Q: How does a binder grip a helical surface where acidic side chains surround a few nonpolar ones? That is the problem at this site on a DUF1330 domain-containing protein from an Acidimicrobiaceae bacterium.

The target is: MVAVYFVIVDSEINDPEGLESVSDSLAEMVRAHGGKYLIRGGPIEPKGGDLAVNRMAVVEFESMDQVTALFEVDAFVELREQRSRLADTSAFVVEGV

The starting minibinder is: SEQEEFDRRLVASLAKSIEAAKREGDKETARSFQLVLGKLMEENPGIAQAAIEYMLEEAAREQ

A: It has to cover nonpolar atoms without stranding charges away from water. The binder's helix 1 lies along target D74 to Q82, while helix 2 mainly faces target S21 to H33. All structures and outcomes here are computed predictions, with no binding measurements behind them.

Q: What does R9→K/L10→I do to the binder?

A: It ranks worse than the start, with no reliable placement on the target. In helix 1, R9 forms salt bridges with target E78 and E81, and L10 rests on target A75 and L79. Shorter reach or altered branching could be responsible.

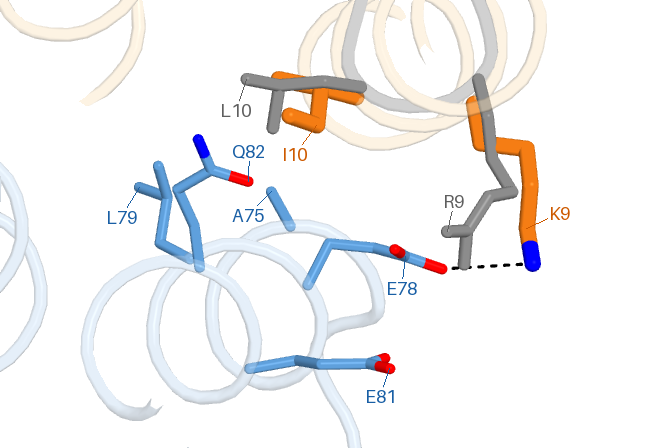
R9→K/L10→I near target A75, E78, L79 and E81, with old side chains gray, new ones orange and target residues blue. Dashes in these pictures mark polar contacts in a single prediction; some don't hold up in repeat predictions, and the text doesn't count them.

Q: And V36→I/L40→I, in helix 2?

A: Predicted binding is reduced, and the docking becomes uncertain. V36 lies against target S25 and E28, while L40 grazes S25. Both positions stay nonpolar, so shape may be the difficulty.

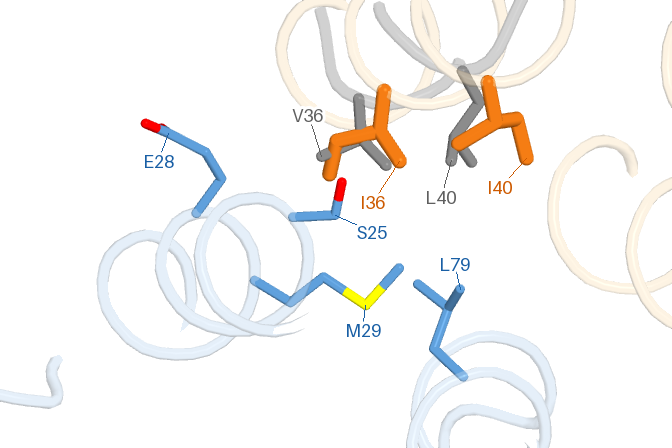
V36→I/L40→I beside target S25, E28, M29 and L79.

Q: How does S13→E/S32→P fare?

A: It is a predicted loss, without a dependable pose. Both serines originally hydrogen-bond to target glutamates, S13 to E78 and S32 to E28. The new glutamate would face like charges, and proline may disturb helix 2.

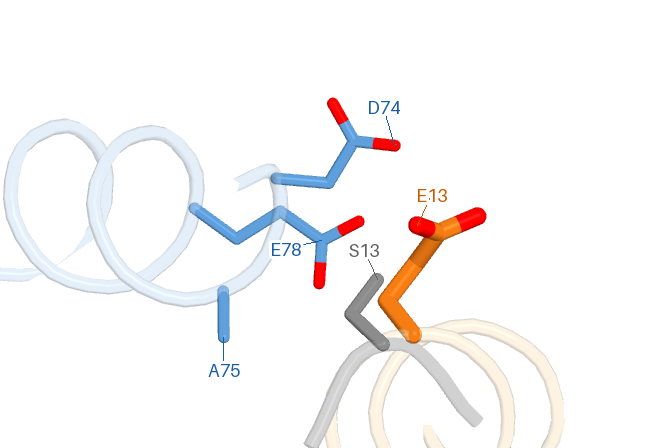
S13→E beside target D74, A75 and E78.

Q: What about F6→V/F33→L?

A: This mutant ranks worse and has no settled position. F6 covers target E78 and Q82, and F33 covers target M29, H33 and V73. Shrinking both may sacrifice too much packing.

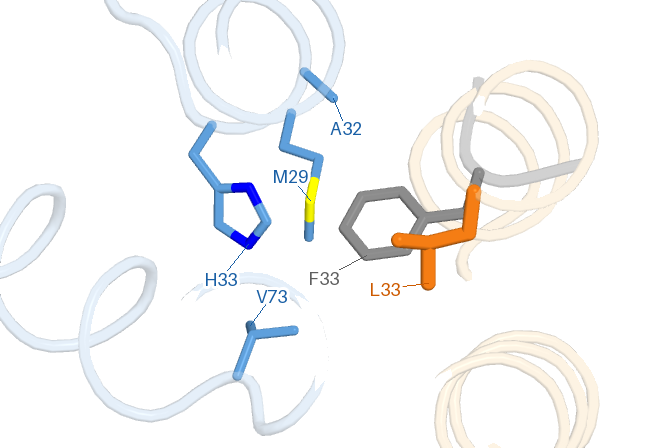
F33→L among target M29, A32, H33 and V73.

Q: And F6→L/K16→R?

A: A large predicted gain makes this the current lead. L6 meets target E81 and R85 instead of E78, and gains a backbone hydrogen bond with target Q82. Binder Q3 now hydrogen-bonds to target Q82 and R85, and binder D7 to Q82, although binder S13, F33 and V36 give up contacts. R16 only brushes target D74, where K16 has no steady partner. Leucine may let the start of helix 1 seat better, but the edits are not separated.

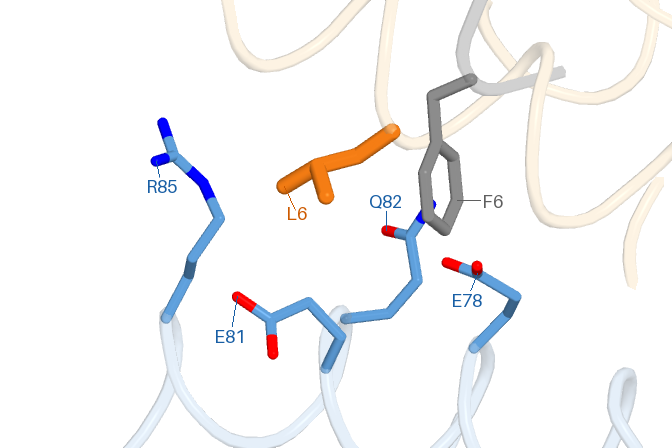
F6→L beside target E78, E81, Q82 and R85.

Q: What follows from R9→Q/F33→R?

A: It ranks far worse than the current lead, with no credible pose. Glutamine cannot keep R9's salt bridge to target E78, and arginine would bring charge to target M29 and V73, where F33 offers a nonpolar ring.

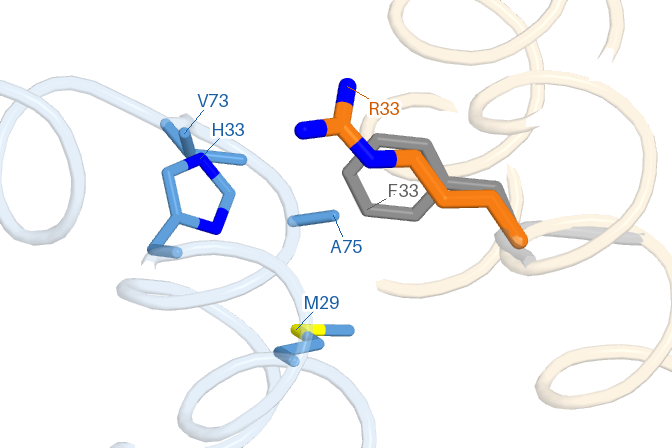
F33→R overlaid on the earlier pose, near target M29, H33 and V73.

Q: How about S13→A/T29→I?

A: Predicted binding is improved, and both edits carry forward. A13 keeps serine's contacts with target D74 and A75, while I29 just reaches target A32 and H33, where threonine has no lasting contact. Binder R16 gains a salt bridge to target D74, and binder S32 and F33 regain target E28 and H33, respectively. The less polar pair may help both helices settle.

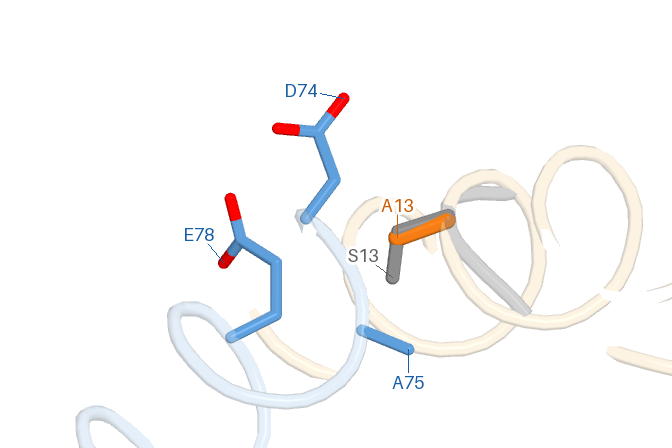
S13→A against target D74, A75 and E78.

Q: What does R9→N/S32→Y give?

A: A large predicted loss, leaving the complex poorly defined. Asparagine removes the charge paired with target E78, and a bulky ring replaces the serine bonded to target E28. Either could matter.

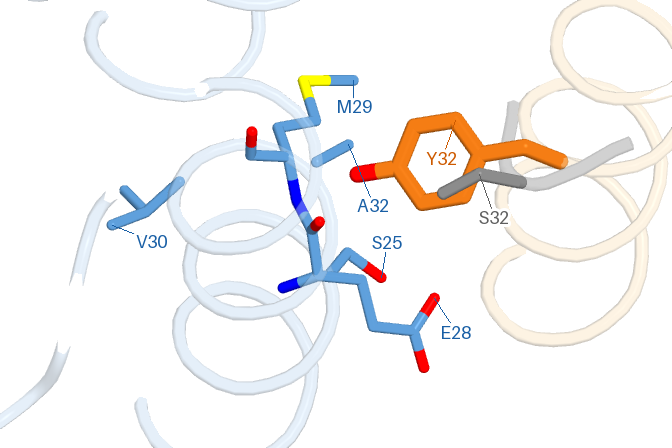
S32→Y near target S25, E28, M29 and A32.

Q: And R9→Y/L40→P?

A: It ranks far worse and cannot be placed reliably. Tyrosine cannot supply R9's charge to target E78 either. L40 rests on target S25 and L79 in the current lead, and proline probably distorts that stretch of helix 2.

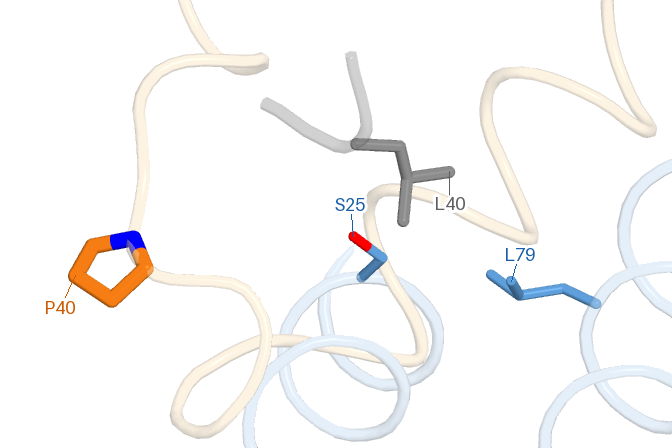
L40→P overlaid on the earlier pose, beside target S25 and L79.

Q: What happens with A13→K/S17→D?

A: Predicted binding is sharply reduced, with no trustworthy pose. A13 sits against target D74 and A75, and S17 skims target V73 and A75. Lysine may crowd this spot, while aspartate adds negative charge near target D74.

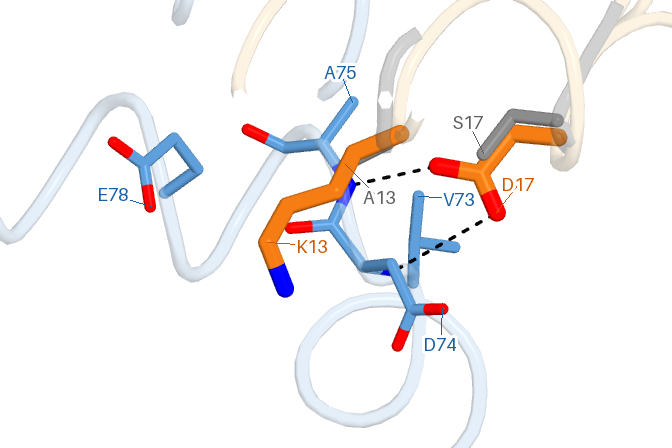
A13→K/S17→D facing target V73, D74, A75 and E78.

Q: How does L6→Q/R9→K compare?

A: It ranks far worse. Q6 only grazes the target, lacking L6's backbone bond with target Q82 and its packing on R85. K9 still touches target E78 but forms no salt bridge, and binder Q3 and D7 lose their hydrogen bonds. Positive charge alone seems insufficient to reproduce arginine's contact.

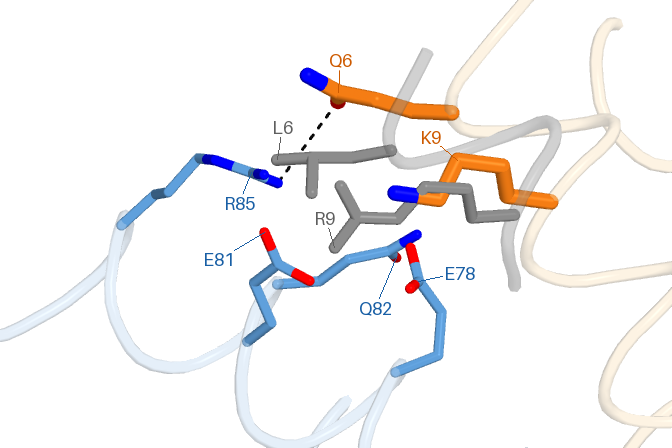
L6→Q/R9→K near target E78, E81, Q82 and R85.

Q: And S17→K/E43→N?

A: The predicted loss is large, and the placement is uncertain. Lysine needs more room than S17 beside target V73 and A75, while asparagine may be too short to keep E43's hydrogen bond to target S21.

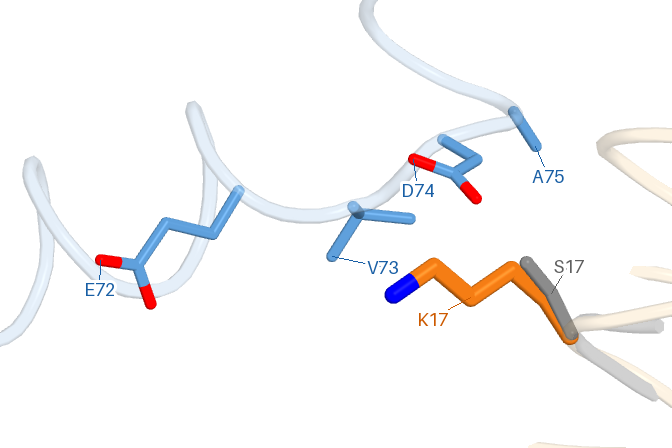
S17→K overlaid on the earlier pose, near target V73, D74 and A75.

Q: What about Q3→W/L14→V?

A: This mutant ranks worse. W3 lies against target Q82, R85 and L86 but gives up Q3's hydrogen bonds. V14 retains leucine's contact with target A75, while binder L10, V36 and L40 lose some packing. The ring's added surface apparently fails to compensate.

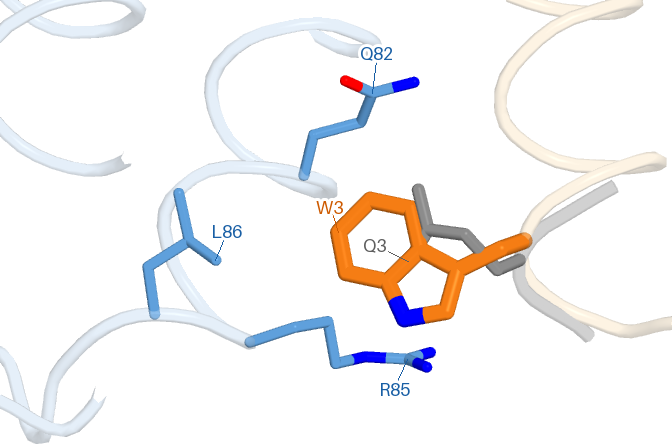
Q3→W against target Q82, R85 and L86.

Q: What is the effect of A13→K/R16→E?

A: Predicted binding is greatly reduced. K13 keeps alanine's contacts and reaches target E78, but E16 replaces the salt bridge to target D74 with a like charge. Binder Q3 and D7 also lose their hydrogen bonds, suggesting that repulsion or crowding shifts helix 1.

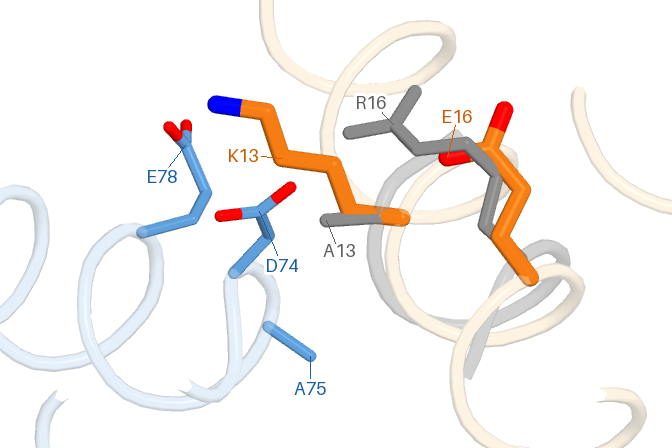
A13→K/R16→E beside target D74, A75 and E78.

Q: And A13→D/L14→M?

A: It ranks far worse, with no convincing arrangement. Both original residues touch target A75. Aspartate near target D74 and E78 is a plausible cause, though methionine may contribute.

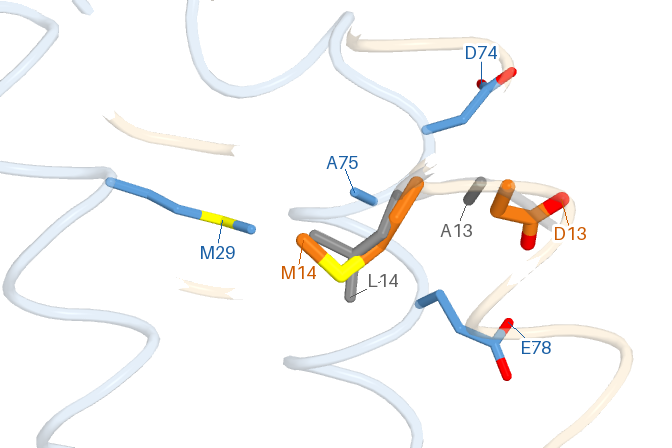
A13→D/L14→M near target M29, D74, A75 and E78.

Q: Where does L6→M/F33→Y land?

A: Predicted binding is essentially unchanged, so the current lead stays. M6 keeps leucine's contacts with target Q82 and R85 and adds E81. Y33 still covers target M29 and V73, trading packing on target H33 and A75 for a hydrogen bond to H33. A flexible nonpolar chain and an aromatic ring seem to preserve these roles.

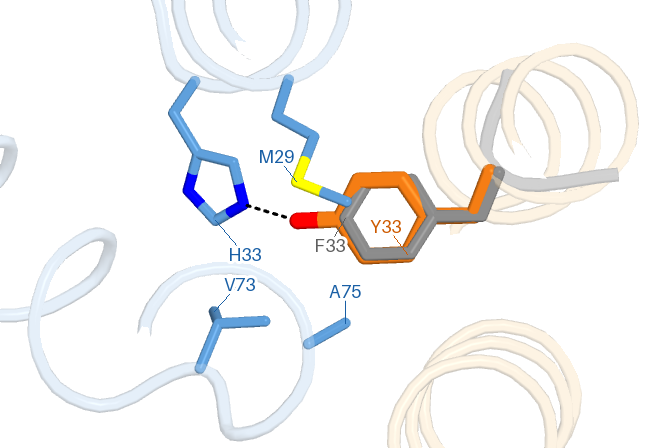
F33→Y among target M29, H33, V73 and A75.

Q: What does S32→V/L35→R do?

A: It ranks better and becomes the current lead. V32 loses serine's hydrogen bond to target E28 but nestles against target E28 and A32. R35 forms a salt bridge to that glutamate, whereas L35 has no steady contact, and binder I29 settles onto target A32. The pair appears to divide the work between packing and charge pairing.

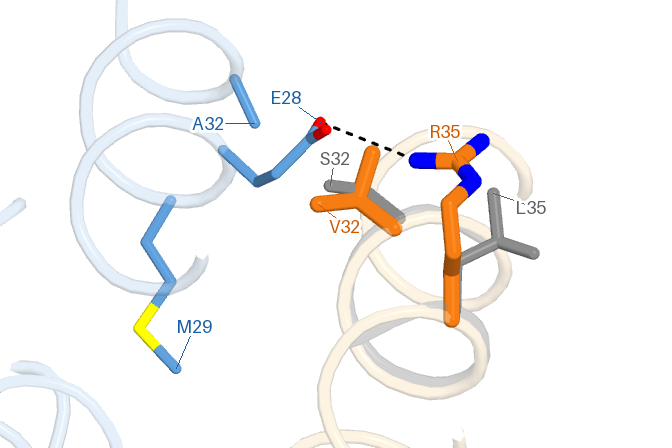
S32→V/L35→R beside target E28, M29 and A32.

Q: And L6→W/R16→K?

A: The result is a large predicted loss. W6 touches target E81, Q82 and R85 without L6's backbone bond, and K16 loses the bridge to target D74. Binder E2's salt bridge to target R85 disappears, as do the bonds from binder Q3 and D7 to target Q82. Ring bulk and lysine's shorter reach may both contribute.

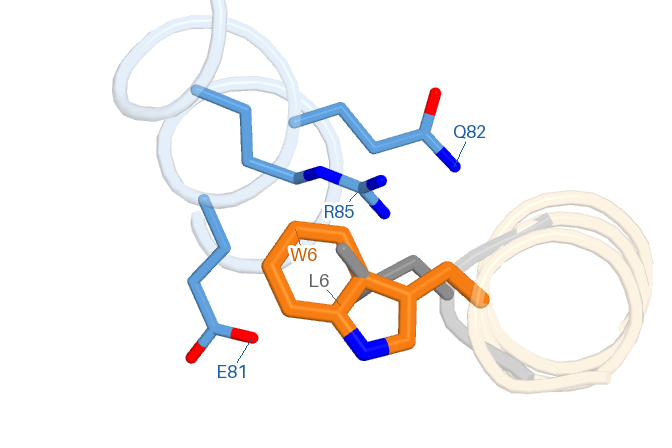
L6→W against target E81, Q82 and R85.

Q: Which design is best overall?

A: The one carrying F6→L/S13→A/K16→R/T29→I/S32→V/L35→R. It ranks far better than the start, and its interface is confidently predicted.

Its sequence is: SEQEELDRRLVAALARSIEAAKREGDKEIARVFQRVLGKLMEENPGIAQAAIEYMLEEAAREQ

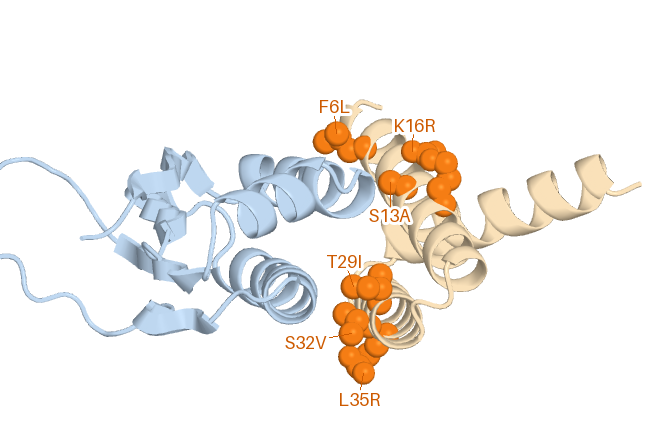
The final complex, with the target pale blue, the binder pale orange and side chains changed from the start as orange spheres.

Q: What does this target want from a binder?

A: The predictions favor positive charges facing its acids: binder R9 at target E78, R16 at target D74, and R35 and K39 at target E28. Between them, binder L10, L14, V36, L40 and an aromatic residue at 33 cover the surface around target S25, M29, V73, A75 and L79. Small alanine suits binder position 13, and nonpolar I29 and V32 suit target A32. Leucine or methionine fits at binder position 6, with polar E2, Q3 and D7 engaging target Q82 and R85, while binder E43 reaches target S21.

Lower-ranking mutants suggest avoiding acids near target D74, prolines in helix 2, charge at binder position 33, large rings at 6, and replacement of R9 or R16, even by lysine. Because the edits come in pairs, each single-position preference remains an inference.